Tuning a minibinder against a sugar nucleotide dehydrogenase

The target was UDP-N-acetyl-D-glucosamine 6-dehydrogenase from Bacteroidota, possibly a single domain of it: MLEAAKTKWNFLNFTPGLVGGHCIGVDPYYLLHKAKQLGYHAEMIDSGRSLNDSMGPYVADKAVKLIIANKKEITTAKILLMGITFKENVSDIRNSRVIDIIEELQKYNITVDVVDAFAKPKEVKHEYNVDMIKEPKGKYTAVIVAVNHKPYLNLEEKDFANLLVDNGVLIDIKGIYRNKIKNLTYWSL

The starting design was a 66-residue minibinder with three helices: MADYMKRFLEILKKAIREVAEENEDGDLGEGLREALAILESDDDEAIFKLMFWFFWAIEEAEEEEQ

Predicted structure:
Amino acid sequence: MLEAAKTKWNFLNFTPGLVGGHCIGVDPYYLLHKAKQLGYHAEMIDSGRSLNDSMGPYVADKAVKLIIANKKEITTAKILLMGITFKENVSDIRNSRVIDIIEELQKYNITVDVVDAFAKPKEVKHEYNVDMIKEPKGKYTAVIVAVNHKPYLNLEEKDFANLLVDNGVLIDIKGIYRNKIKNLTYWSL
Amino acid sequence: MADYMKRFLEILKKAIREVAEENEDGDLGEGLREALAILESDDDEAIFKLMFWFFWAIEEAEEEEQ
């Protein structure tokens, strides 16, 4: 039945081609239940949250490596980060993991411009000391799409190409543009 | 790999293996065996990506049980 095929984990977490071209349809409730049965539930969640804390540095390091591989200078690099809310289509920025990406990139002295279709600039400034901009300013060495807000879903390769310098890098964290990007340097988690 | 990553990966593989063995005939078991093969490979990037995606799925399932 169609409603059963639309379980939250199937539509939110796994898509065809996500990992090495593999289509993995896994119901996480089985794994969560098994971990409880084996007595590993708390340790799975604690270790997994620590793993999740490493996502920001991991994405930032990948962006830097791709910029260098495309023969772009890190010392003058400018990155557009799209989305800073904790999830899609909300203004709530509490507990956002996207800030970890920004902070790691700043250790490289990279300029990071932040846009978000839903976040409130004053709240973002208060919570994270980040100055959001309303719209992109010029061209970027890399674009990182971190939160898949509804206004972003219909963006096409040419829209990203217009935001990027020649041989710029598109990082699409959740992989929603994978089948739309043919020519740009592209990476997803 | 950091100790917490190794521990999460160890627990994840153990859970996957047991659920796959309990579901030898079917799409769930087949998908879990494919995931396990990736997690046991020497492709570090594929392993990290899959660990992040599994954790996000597990955390969401955890939140929904509350």

The site was mostly helical. Binder helix 1 lay along target K34, Y40, M44 and L51, while helix 2 met the loop around target V26. Helix 3 ran from target W187 and L189, past target R49 and N52, to target H41 and K36.

All structures and outcomes here were computed, and no affinity was measured. Each design added mutations to the running best, initially the starting design. Residues belong to the binder unless marked as the target's.

The first design combined F8→Q, A46→F and F52→I, and its predicted affinity was far lower. F8 and F52 had both rested against target L51 and nearby methionines, while A46 only grazed the target. Losing those rings plausibly undermined the hydrophobic center, but the mutant could not be placed reliably, leaving its contacts unknown.

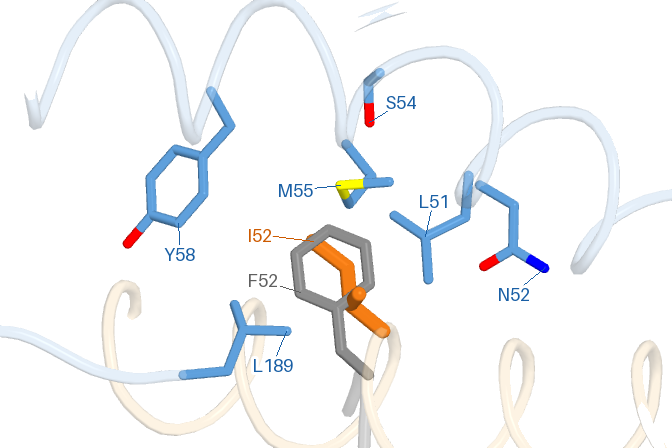
F52→I near target L51, M55, Y58 and L189, with the old side chain gray, the new one orange and target residues blue. Each close-up shows one of several predicted models, with close polar atoms joined by dashes; the text goes by what most predictions agree on, which may be fewer bonds.

With L32→F, I38→L and E60→A, the design ranked about the same. F32 reached beyond target V26 to target Y30 and L31, and L38 added target I24. E60 had hardly been involved. The extra packing brought no evident benefit, and the mutations were dropped.

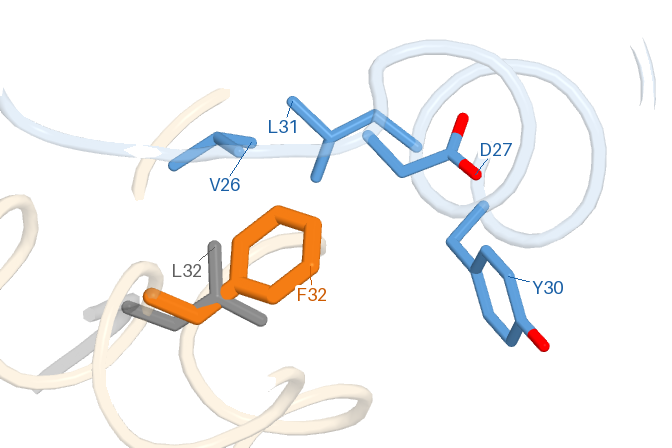
L32→F beside target V26, Y30 and L31.

E62→R and E65→T made predicted binding much weaker. Position 62 lost its hydrogen bond to target H41 and put a positive charge near target R49. Position 65 traded target Y29 and a salt bridge with target K36 for contact with target W9. This end of the site appeared to prefer acidic partners.

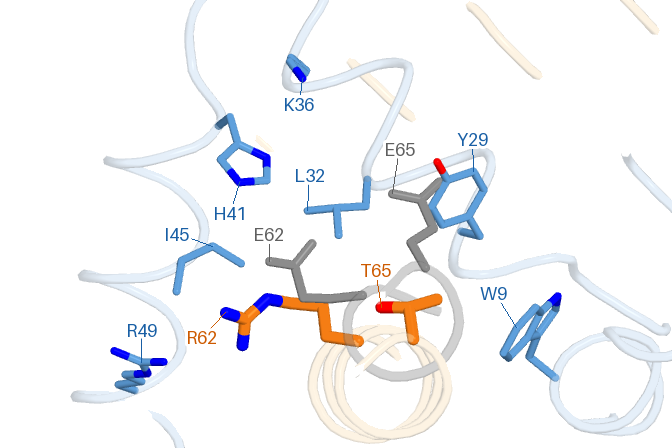
E62→R and E65→T with target K36, H41 and R49.

The pair F55→Y and E62→F underperformed in silico. Y55 kept the same neighbors, whereas F62 lay against target H41 and I45 without the hydrogen bond. That loss may explain the result, although accommodating the new tyrosine hydroxyl could also have been costly.

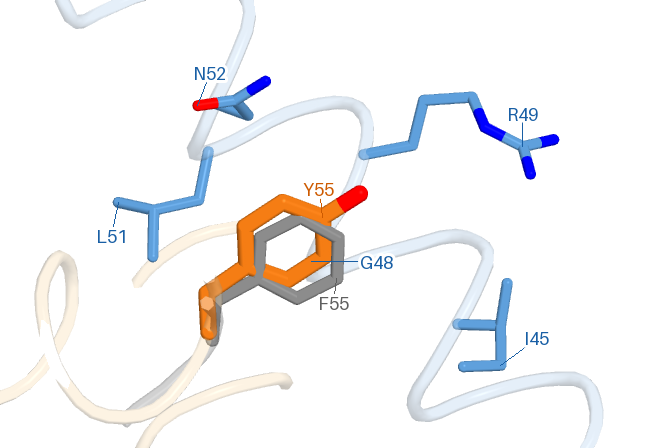
F55→Y beside target G48, R49 and N52.

A design carrying L28→M, F48→Y and E62→D ranked higher and became the running best. M28 extended from target Y30 to target V26 and D27. Y48 stayed against target Y58 while adding target L51 and a hydrogen bond to target S54. The shorter D62 preserved the charge and the bond to target H41, and also nestled against target L32 and I45. Any of these could have contributed, and all were carried forward.

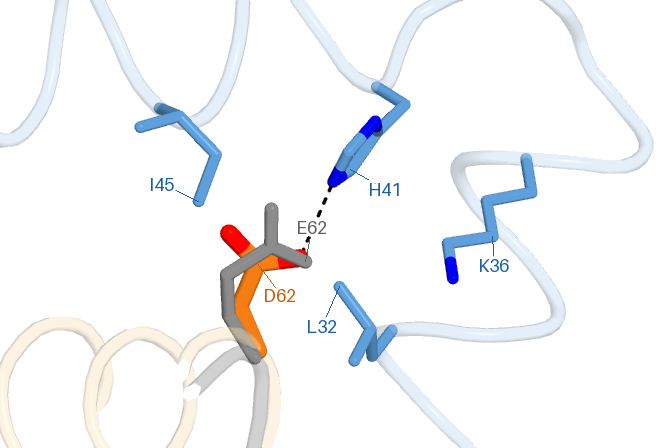
E62→D among target L32, H41 and I45.

Predicted affinity was lower after K49→Q and I58→L. K49 had lain along target W187 and L189 and hydrogen bonded to the backbone of target S188, but glutamine retained only target L189. L58 kept the isoleucine's partners and added target L32, making the lost lysine the likelier cause.

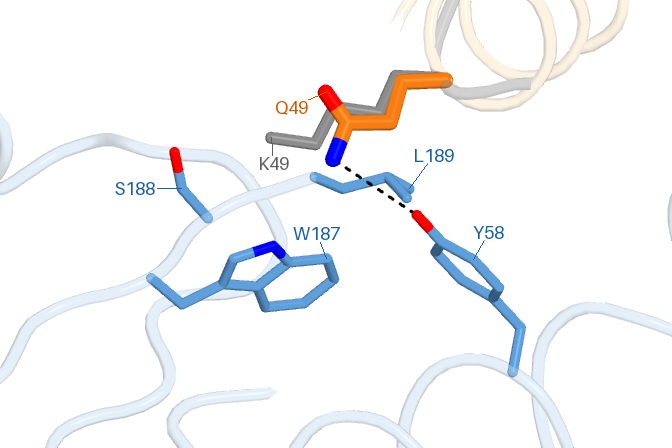
K49→Q near target W187, S188 and L189.

The design with L12→F and A35→G was expected to be a weaker binder. F12 made fuller contact with target M44, and position 35 still only brushed target I24. Glycine may have destabilized helix 2, or the larger ring may have disturbed its neighbors, but the contacts did not settle it.

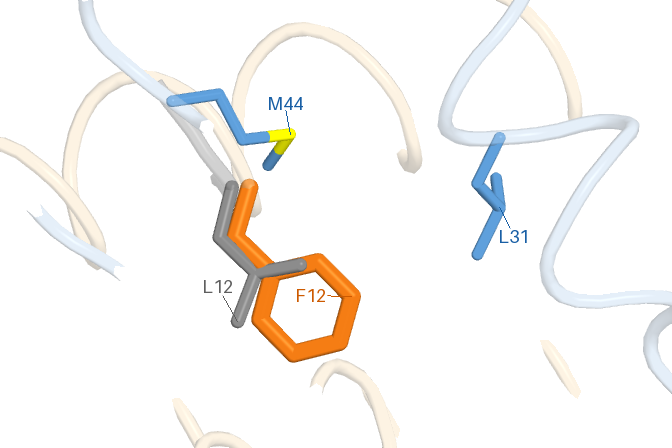
L12→F beside target L31 and M44.

G31→F together with D62→L ranked lower. F31 spread across target L12, F14 and the loop from target I24 to V26, where glycine had made little contact. L62 kept its packing but could not hydrogen bond to target H41. As with arginine and phenylalanine there, losing the acid may have outweighed any new packing.

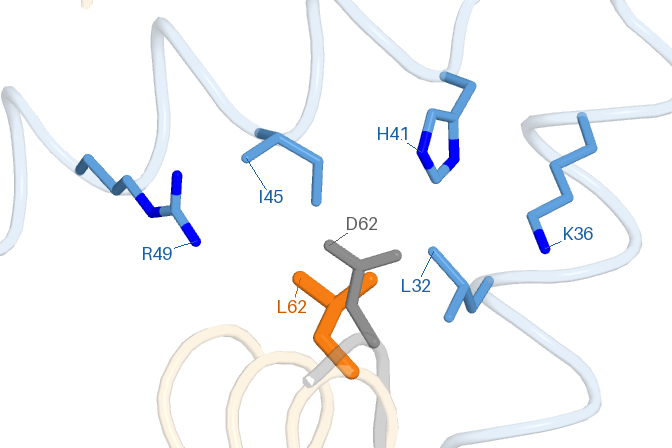
D62→L among target L32, H41 and I45.

With F54→H and W56→Q, the design outperformed the running best in silico and replaced it. Position 54 moved from target L12, F14 and L31 to target I24. Q56 kept the hydrogen bond to target N52 but gave up target K174 and L189. Meanwhile Y48, K49 and W53 gained contacts, so the smaller, more polar side chains may have let helix 3 settle better. Neither mutation was tested alone.

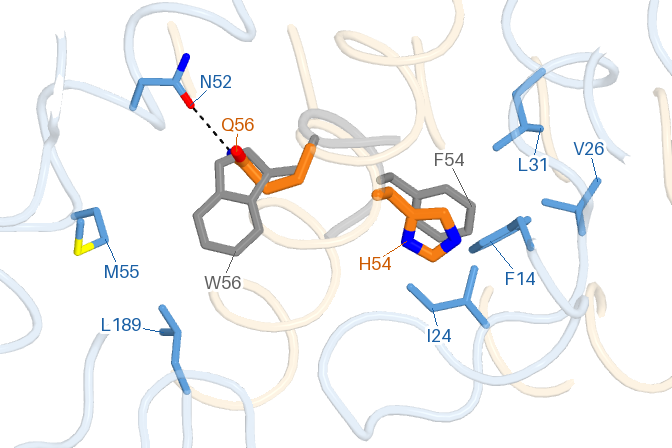
F54→H and W56→Q with target F14, I24, N52 and L189.

Predicted binding was weaker with R7→M, F8→Y and E64→Q. M7 retained its neighbors but lost the salt bridge to target E43. Y8 occupied the same patch as F8, bringing a hydroxyl into largely nonpolar surroundings. Either could have hurt, while E64 had been peripheral.

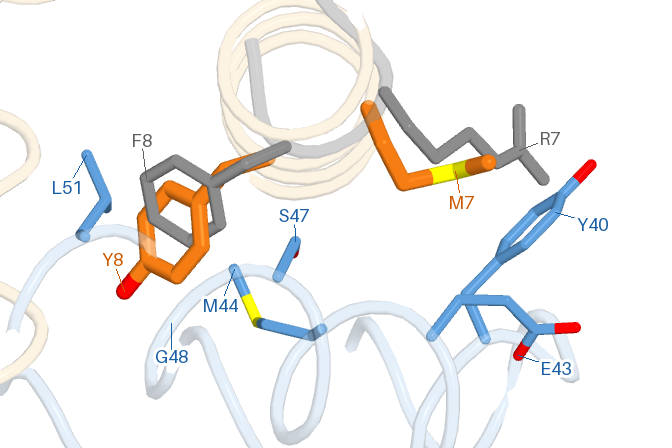
F8→Y and R7→M near target E43, M44, S47 and L51.

Next came I11→A and N23→I, which underperformed in silico. A11 no longer reached target E43, and E18 lost its salt bridge to target K34. I23 found a new contact with target W9, apparently too little to offset the changes along helix 1.

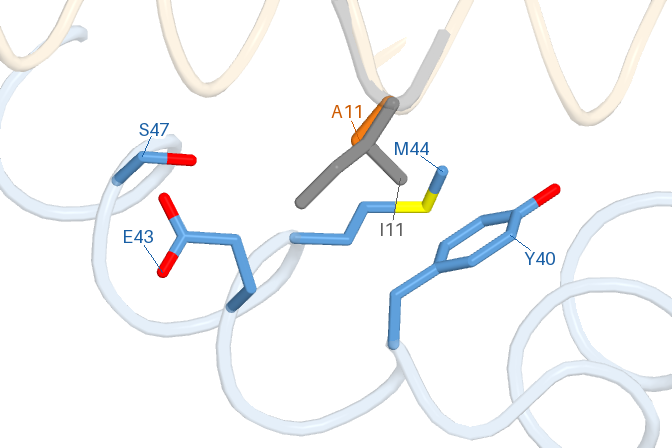
I11→A beside target Y40, E43 and M44.

Y4→F and A57→G left predicted affinity essentially unchanged and were not kept. F4 added target S47, L51 and S54 to its contact with target S50, while G57 largely withdrew from target P28. The effects may have canceled, or both may have been small.

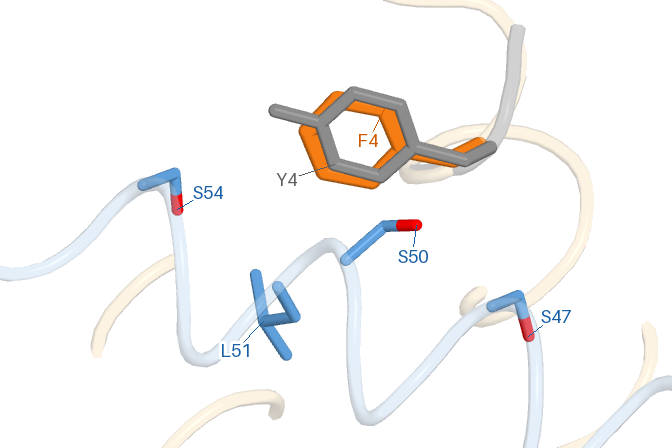
Y4→F near target S47, S50, L51 and S54.

A15→V with H54→Q ranked level with the running best, which stayed in place. V15 reached beyond target K34 to target L31, A35 and M44. Q54 exchanged target I24 for target V26 and L31, hydrogen bonding to the valine's backbone. Losses elsewhere, including the E18 salt bridge, may have offset these gains.

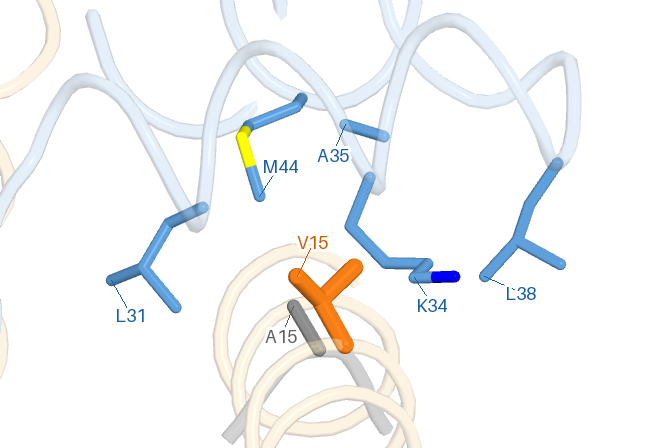
A15→V among target L31, K34, A35 and M44.

The combination of D27→P, A35→I and A57→G performed about equally in silico and was set aside. Position 27 stayed off the target, I35 picked up target G25, and G57 again loosened contact with target P28. Extra packing from helix 2 seemed to offer little.

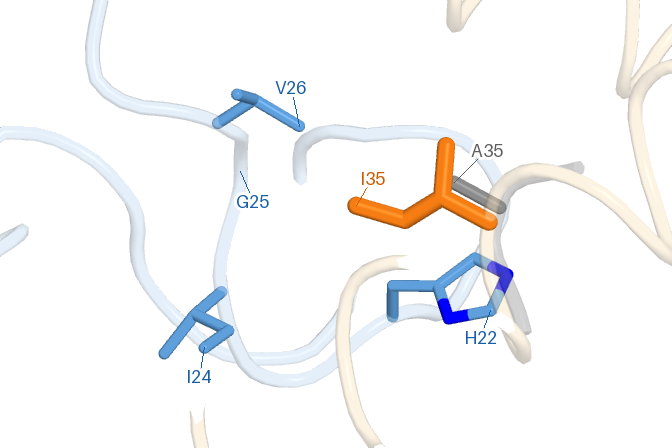
A35→I beside target I24, G25 and V26.

A design with K14→E, F52→L and F55→Q was expected to be a much weaker binder. E14 gained a hydrogen bond to target Y40 and L52 kept the same partners, but Q55 lost target I45 and R49, and the binder shifted on the target. The two rings may have been holding helix 3 in position, though the charge reversal could also have mattered.

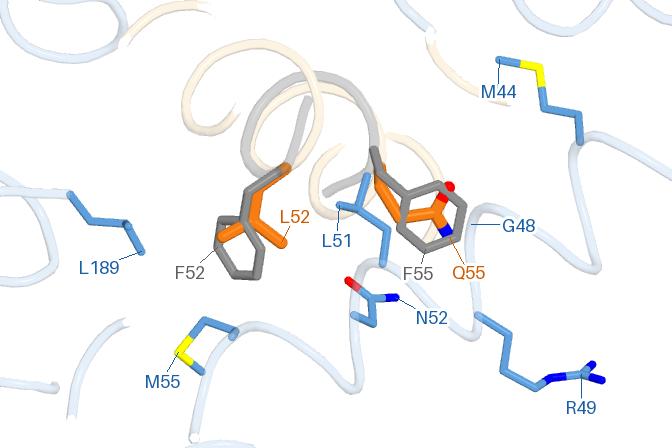
F55→Q and F52→L with target R49, L51, N52 and M55.

After E22→D and E63→A, predicted binding was similar and the running best stood. The shorter D22 still formed the salt bridge with target K34, and E63 had only skimmed target R49, so little changed at the interface.

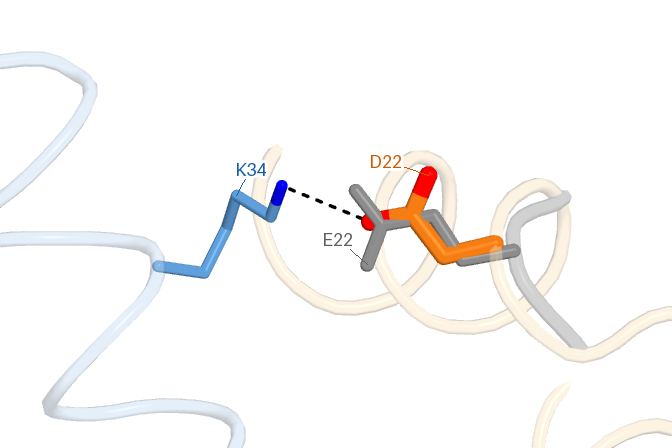
E22→D beside target K34.

L12→I and L32→E made no clear difference to the ranking and were not retained. Position 12 remained marginal, while E32 kept target V26 and lost target G25. Tolerance of both phenylalanine and glutamate suggested that position 32 was partly exposed.

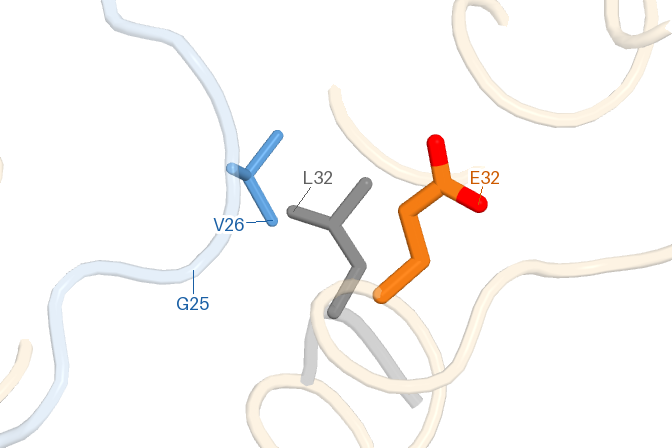
L32→E near target G25 and V26.

With A57→L and E63→K, predicted affinity held steady, and neither was adopted. L57 added target V19 and I24 to its contact with target P28, while K63 made no lasting contact. Position 57 seemed to accept sizes from glycine to leucine.

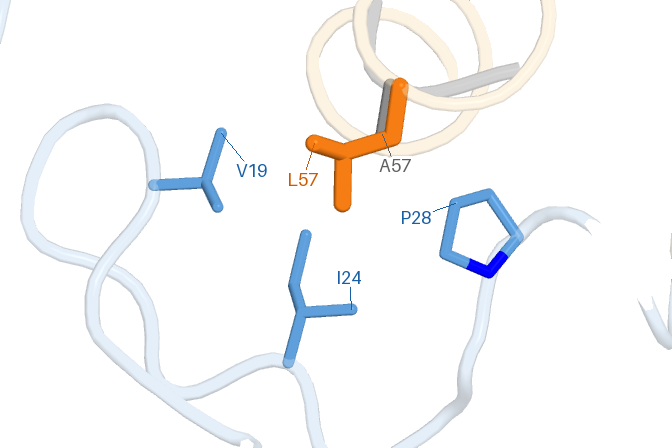
A57→L among target V19, I24 and P28.

The best design overall ranked higher than the start and carried L28→M, F48→Y, F54→H, W56→Q and E62→D: MADYMKRFLEILKKAIREVAEENEDGDMGEGLREALAILESDDDEAIYKLMFWHFQAIEEADEEEQ

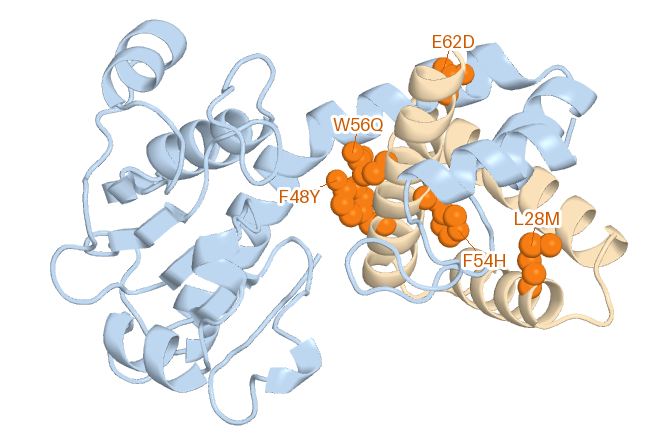
The final complex, with the target pale blue, the binder pale orange and side chains that differ from the start as orange spheres.

Because mutations always came in groups, the lessons for single positions are inferences. The predictions favored a hydrophobic center on helices 1 and 3, with phenylalanine at 8, 52 and 55 and isoleucine at 11 covering the target helix from M44 to M55. Around it they favored well-matched polar groups: R7 against target E43, K49 reaching the backbone of target S188, an acid at 62 for target H41, and E65 near target K36. Methionine at 28, a hydrogen-bonding tyrosine at 48, and smaller polar residues at 54 and 56 belonged to the favored combinations.

The predictions disfavored shrinking the central side chains or making them more polar, and removing those charged partners, especially when a positive charge landed near target R49. Positions 32, 57 and 63 were permissive, and simply adding contacts at the edges did not raise predicted affinity.